User: What surface does this minibinder cover on its target, a nitroreductase family deazaflavin-dependent oxidoreductase from Actinomycetota?

Target: MSKTITQNATPPTPIIDSPTDWVRKHINTYVATDGADGHNYKGVMSMLLTTQGRKTGAWNRSALFYGSDGDDVILIASNGGAPKHPLWYENLVQNAQVWVQVGSDKYWATAIVTDPQDPLSQHSRLWALMCEVWPAYNEYQVTADAVGRVIPLVILRRN

Starting binder: MNEKEKLEKYFEEVEKEVFKDFDKEDKEQYLQVKTATFIFMKLKGYDKNSAKDIKMLTDLMSMDSQLSEEVYKALLKVVKKLEKN

Modelled complex:
């Protein structure tokens, strides 16, 4: 029996949305339409991830491209290959309990970081899956390699 | 001036214009996008789509890094300089 998506979840509050105007507007529209406008973002599937700030305790909401592996949501913390991890990744390392919205589906999940050096962690398979979503991730990893950063891959598993 | 040299010039021109008003975090964000952009373009190569590709990278990073609006606007100035030249 599938778990009902509407009844076991209270979102965190308060939520702080992106300081970038177009991103905040995208998130606002996504929320206001329960994902009908925003889930498909210009041909790429988008989700909303809410993580707790490790210094502030505030909940910060990001819009991200995602892949699916069964019921799991898959994320790549690419930050375009830049030298620092994205803030949402740093937050979930400190508190792995995250609020997720995928289309109209809203739930708490546990974030699990894959280990690229552990063959049992599924890192390579999931990386390939994510490149079907956004092919540039391979290029971003090469960019990150040049500055000594290994791009993390994150599994979001519904609680 | 080749495409790499043009991009260097445009990042430097915008930097000179905006850094006097940026705080430390904004400067760090701008420079991280600049670094990612040059490495990305070195790998991909420069062509008529370079401004589009840089815009897409900037947009992805604004999602991932929650760029301040002032940093995002500065990066769009770089993109616009590429589009015009």
């Amino acid at each position: 029996m599938s778990k009902t998506i509407t009844q076991n979840a209270t979102p965190p509050t308060p939520i702080i949305d992106s300081p970038t105007d177009w991103v905040r507007k995208h998130i606002n529209t996504y929320v206001a339409t329960d994902g009908a406008d925003g889930h498909n973002y210009k041909g790429v599937m988008s989700m909303l991830l809410t993580t707790q700030g490790r210094k502030t305790g505030a909940w910060n909401r990001s819009a991200l491209f995602y892949g699916s592996d069964g019921d799991d949501v898959i994320l790549i913390a690419s930050n375009g290959g830049a030298p620092k991890h994205p803030l949402w990744y740093e937050n979930l390392v400190q508190n792995a309990q995250v609020w997720v919205q995928v289309g109209s589906d809203k739930y708490w999940a546990t974030a699990i970081v894959t280990d690229p050096q552990d063959p049992l962690s599924q890192h390579s398979r999931l990386w390939a899956l994510m490149c079907e979503v956004w092919p540039a991730y391979n290029e971003y990893q090469v960019t990150a390699d040049a500055v000594g950063r290994v791009i993390p891959l994150v599994i979001l598993r519904r609680n | 001036m080749n495409e790499k040299e043009k991009l260097e010039k445009y990042f430097e021109e915008v930097e000179k214009e905006v850094f006097k008003d940026f705080d430390k975090e904004d400067k760090e964000q701008y420079l991280q996008v600049k670094t990612a952009t040059f490495i990305f373009m070195k790998l991909k190569g420069y062509d008529k789509n370079s401004a589009k590709d840089i815009k897409m990278l900037t947009d992805l990073m604004s999602m991932d890094s929650q760029l301040s609006e002032e940093v995002y606007k500065a990066l769009l100035k770089v993109v616009k300089k590429l589009e015009k030249n």

Expert: It covers the target's aromatic W22, F65, W134 and Y140, the loops around T20 and N79, and the helix bearing T143. Binder helix 3 lies across the middle, with helices 2 and 4 reaching the flanks. All structures and outcomes here are computed predictions, untested by experiment.

User: What comes of S to A at position 62 with E to D at 69?

Expert: This design scores above the start and becomes the incumbent. A62 stays against target T20 but gives up a hydrogen bond to W22. D69 still bonds to the backbone of target D21, and the shorter acid may ease repulsion there, though neither swap is tested alone.

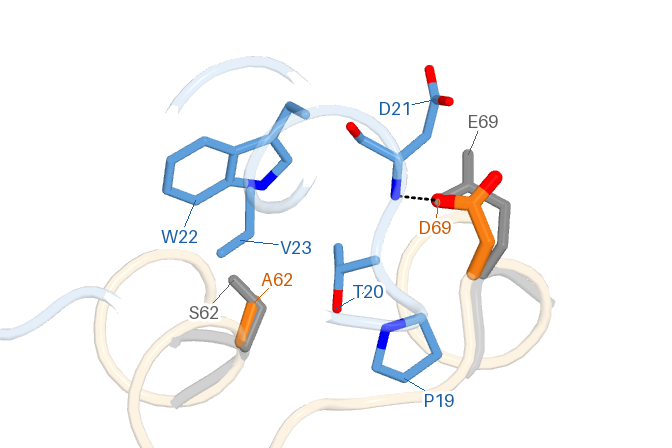
Positions 62 and 69 near target T20, D21 and W22, with old side chains gray, new ones orange and target residues blue. The close-ups each come from a single predicted structure, whose polar contacts are dashed; a bond that most other predictions lack is treated as absent in the text.

User: And M to T at position 61?

Expert: It scores below the incumbent. Methionine rests on target N79 and G80, which threonine only grazes, so reach probably matters.

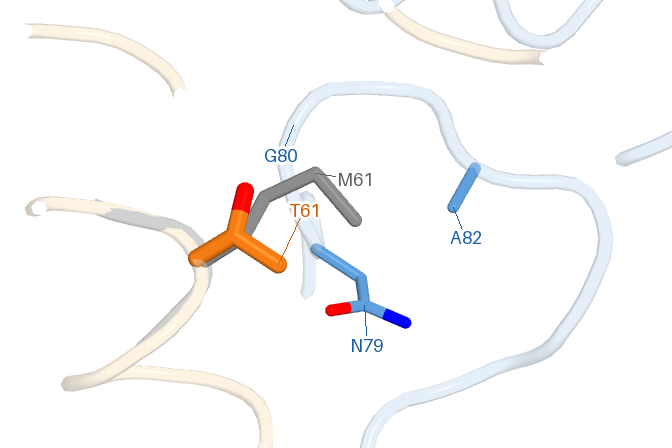
M to T at 61 beside target N79 and G80.

User: L to I at position 43, plus Q to D at 66?

Expert: Together they score below the incumbent. I43 lets go of target E139 and V142, while D66 stays by target P19 but lacks glutamine's hydrogen bond to the R61 backbone. Either loss could be responsible.

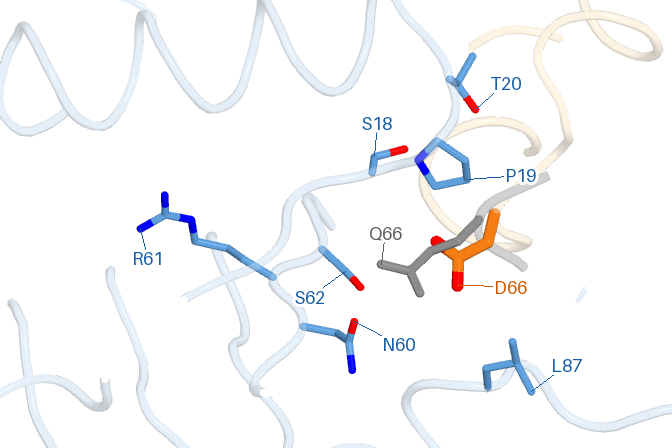
Q to D at 66 near target P19 and R61.

User: What about M to L at position 63 and D to L at 64?

Expert: That design scores far below the incumbent. L63 keeps methionine's neighbors, but leucine at 64 cannot make aspartate's hydrogen bonds to target S78 and the N79 backbone. It meets target F65, W134 and Y140 instead, and the binder shifts.

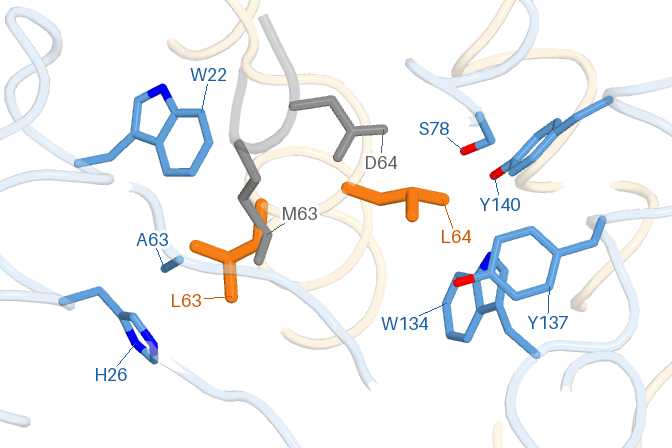
Leucines at 63 and 64 among target W22, S78, W134 and Y140.

User: F to H at position 40 with M to F at 63?

Expert: The pair scores far below the incumbent. Position 40 leaves target E139 and Y140 for W134, and the bulkier F63 adds target H26 and Y41, among others, as the binder moves. Touching more residues need not mean fitting better.

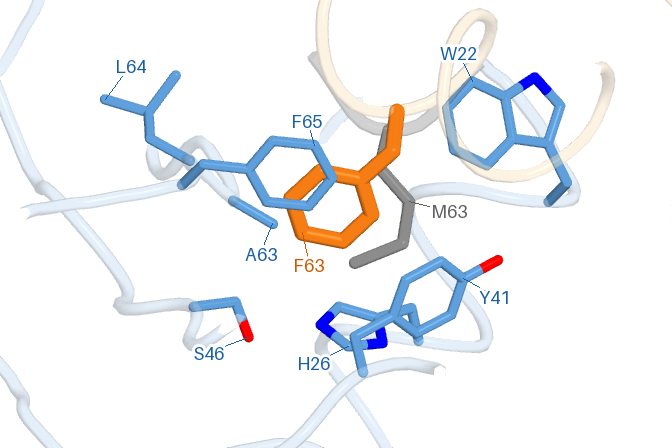
M to F at 63 among target W22, H26, Y41 and F65.

User: I to M at position 39 and M to E at 63?

Expert: This scores far below the incumbent, and the binder cannot be placed reliably. A charge where methionine meets target W22, A63 and F65 is plausibly costly, but the swap at 39, beside target T143, may contribute.

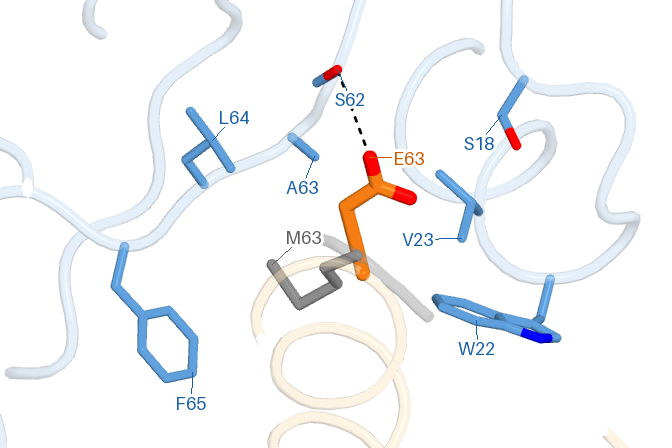
M to E at 63 near target W22, A63 and F65.

User: How does T to E at position 35 do?

Expert: It scores above the incumbent and is carried forward. Glutamate only brushes target P83, where threonine sits snugly, so the local contacts do not explain the gain. Farther off, binder D64 picks up target P86 and a hydrogen bond to W88, while binder E28 loses its salt bridge to target K84.

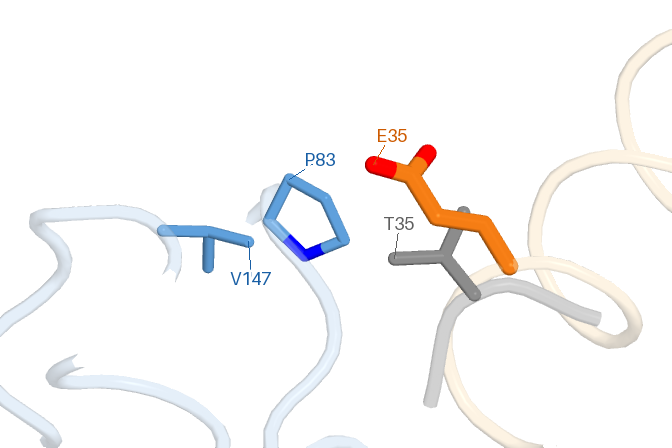
T to E at 35 near target P83 and V147.

User: F to S at position 40?

Expert: Serine scores far below the incumbent. The phenyl ring lies against target E139 and Y140, whereas serine just skims T143, suggesting that this spot needs a large side chain.

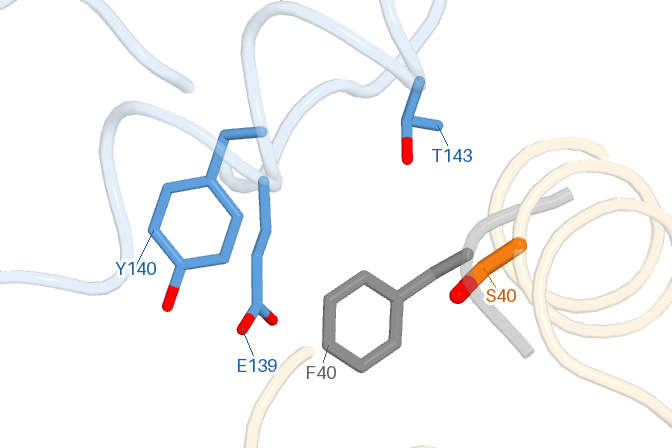
F to S at 40 beside target E139, Y140 and T143.

User: E to Y at position 35, together with Y to V at 72?

Expert: The result scores far below the incumbent. Neither new residue holds a lasting contact, and the binder shifts. Y72 lies on target T20 and W22 and hydrogen-bonds to the latter, so its removal is a likely, though unisolated, cause.

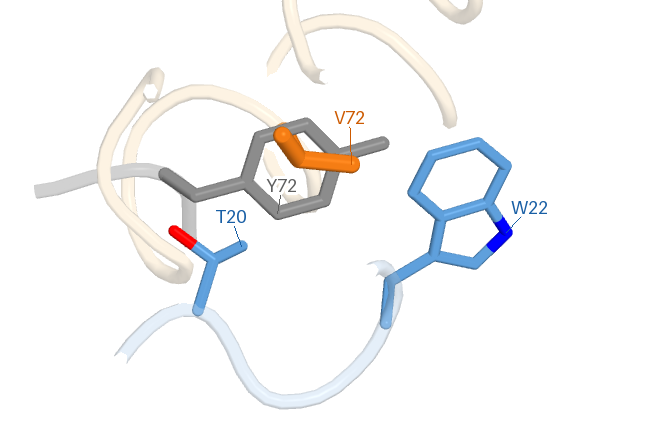
Y to V at 72 near target T20 and W22.

User: I to P at position 39 with L to F at 57?

Expert: These score far below the incumbent. P39 retains little contact with target T143, and F57 keeps target Y140 but loses G80. Proline also lacks a backbone NH, so it may disturb helix 2.

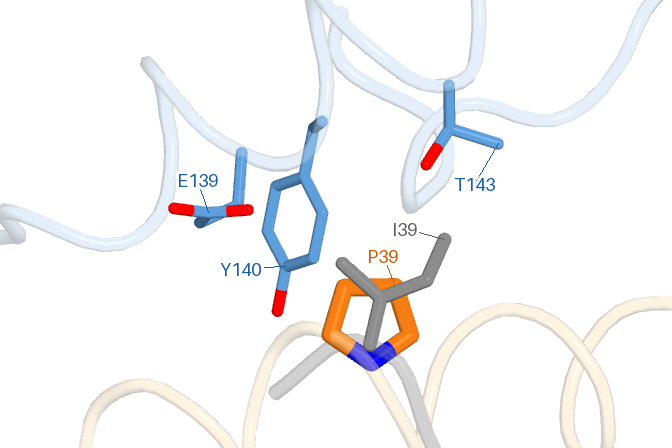
I to P at 39 near target E139 and T143.

User: I to K at position 39 and M to Y at 56?

Expert: This design scores far below the incumbent. K39 trades target T143 for a salt bridge with E139, and Y56 leaves target W134 for K42. The binder docks differently, so these polar contacts apparently come at the expense of the earlier fit.

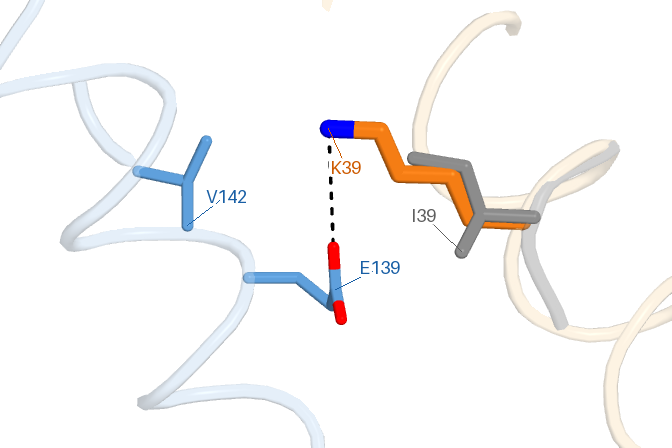
I to K at 39 near target E139 and V142.

User: L to M at position 76?

Expert: It scores about level with the incumbent, which stays. Neither side chain consistently reaches the target.

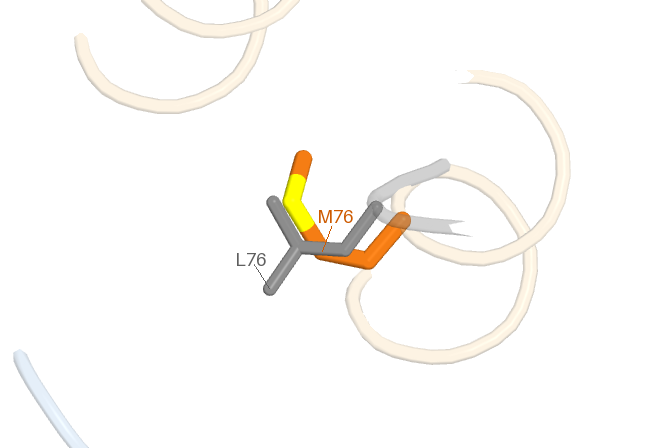
L to M at 76, with no target residue near enough to draw.

User: What does L to K at position 43 do?

Expert: Lysine scores far below the incumbent. It leaves leucine's place on target V142 and T143 to pair with E139. The binder shifts and its K44 loses a salt bridge to that same glutamate, so the swap seems to sacrifice nonpolar contact merely to exchange bridges.

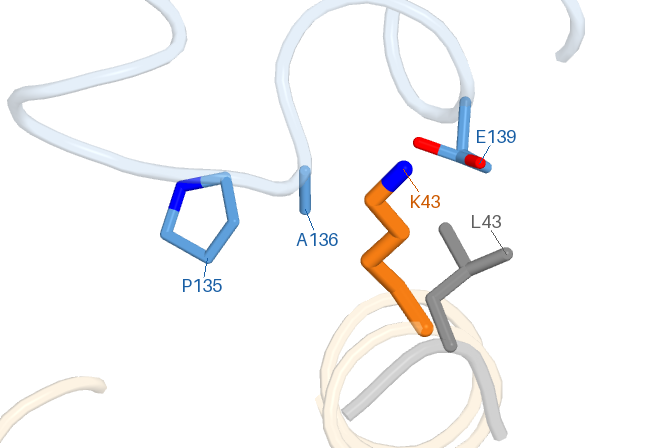
L to K at 43 near target P135 and E139.

User: Q to R at position 32, F to R at 40 and D to P at 69?

Expert: The trio scores far below the incumbent, with no dependable docking. It replaces residues touching target A82, Y140 and D21, respectively, so the blame cannot be apportioned.

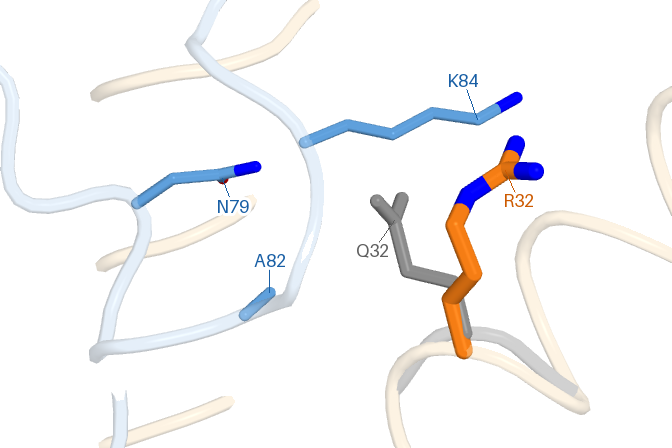
Q to R at 32 near target N79, A82 and K84.

User: E to G at position 35, Q to H at 66 and L to I at 67?

Expert: This combination scores far below the incumbent, and the contacts do not clearly say why. H66 keeps the bond to target R61 and adds one to S62, while I67 preserves the backbone bonds to target T20. G35 loses only a faint touch on target P83, though glycine might loosen helix 2.

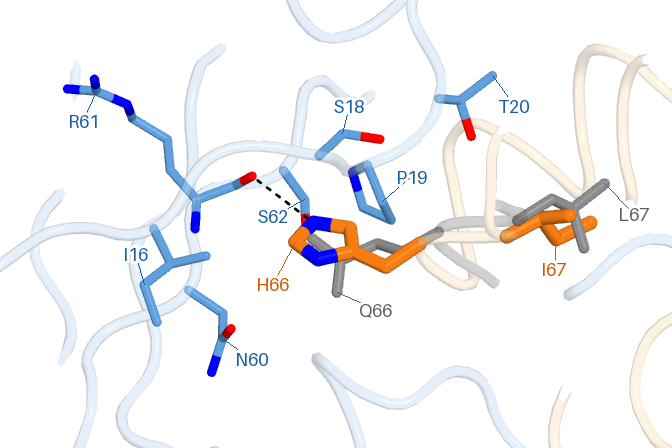
Q to H at 66 and L to I at 67 near target T20, R61 and S62.

User: F to Y at position 40, L to I at 60 and L to M at 76?

Expert: This design scores above the incumbent, and all three swaps are kept. Y40 preserves the ring contacts and adds a hydrogen bond to target E139. I60 nestles among target F65, W134 and Y140, where the incumbent's leucine meets only Y140. M76 remains off the interface and is neutral alone, so the gain probably comes from 40, 60 or both.

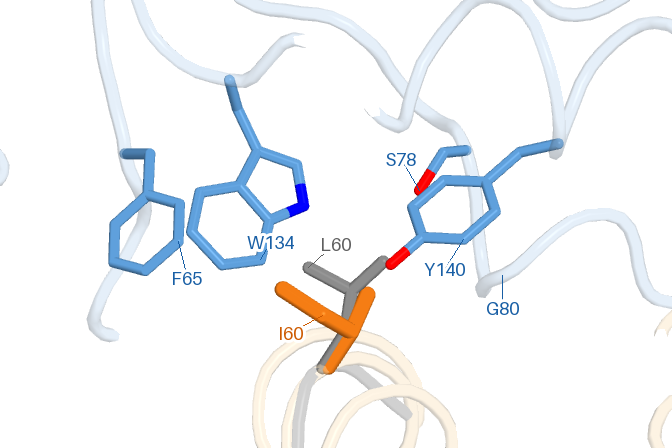
L to I at 60 among target F65, W134 and Y140.

User: D to M at position 64?

Expert: Methionine scores far below the new incumbent. Aspartate hydrogen-bonds to target S78, W88 and the N79 backbone; methionine merely grazes them, and the binder shifts. As with leucine earlier, a nonpolar chain seems ill suited to these hydrogen-bond donors.

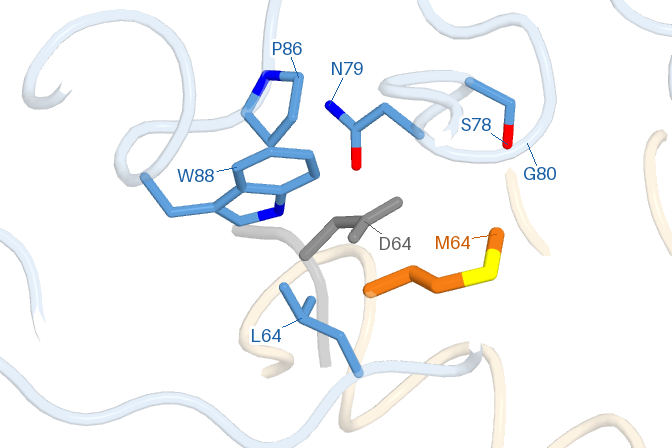
D to M at 64 near target S78, N79 and W88.

User: Q to G at position 32?

Expert: It scores below the incumbent. Glutamine's contact with target A82 disappears, and binder I60 slips off target F65. Glycine's flexibility may also cost the helix some stability.

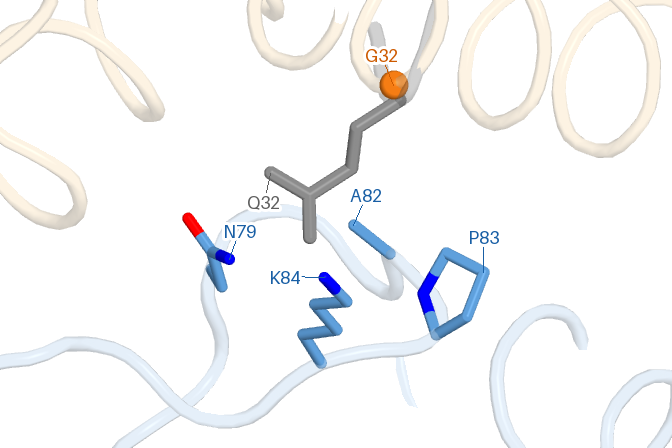
Q to G at 32 near target A82 and P83.

User: Which design is best overall?

Expert: The incumbent with A62, D69, E35, Y40, I60 and M76, which scores far above the start.

Its sequence: MNEKEKLEKYFEEVEKEVFKDFDKEDKEQYLQVKEATFIYMKLKGYDKNSAKDIKMLTDIMAMDSQLSDEVYKALMKVVKKLEKN

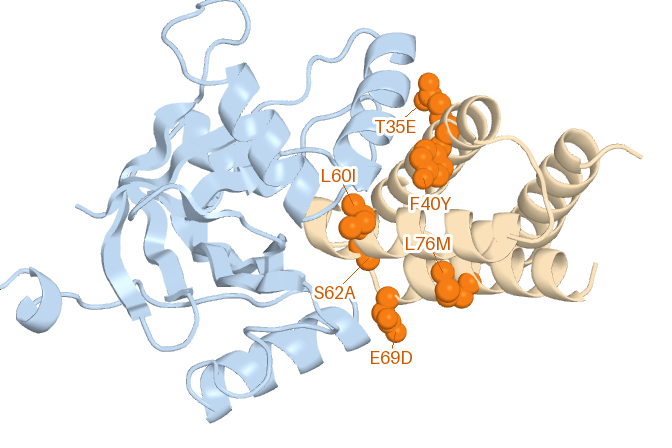
The whole final complex, with the target pale blue, the binder pale orange and changed side chains as orange spheres.

User: So what does this target want from a binder?

Expert: The predictions favor a central helix offering aspartate at 64 to target S78, N79 and W88, nonpolar I60 and M63 to the aromatic patch, and a long side chain at 61. On helix 2, they favor phenylalanine or tyrosine at 40 against target E139 and Y140, aliphatic I39 and L43 by target T143 and V142, and glutamate over threonine at 35. On the other flank, the favored design keeps Q66, D69 and Y72 hydrogen-bonded to the target.

They disfavor a nonpolar residue at 64, a small one at 40, lysine at 43 and glycine at 32. Combined swaps also caution, less conclusively, against charge or extra bulk at 63, proline or lysine at 39, and losing the ring at 72.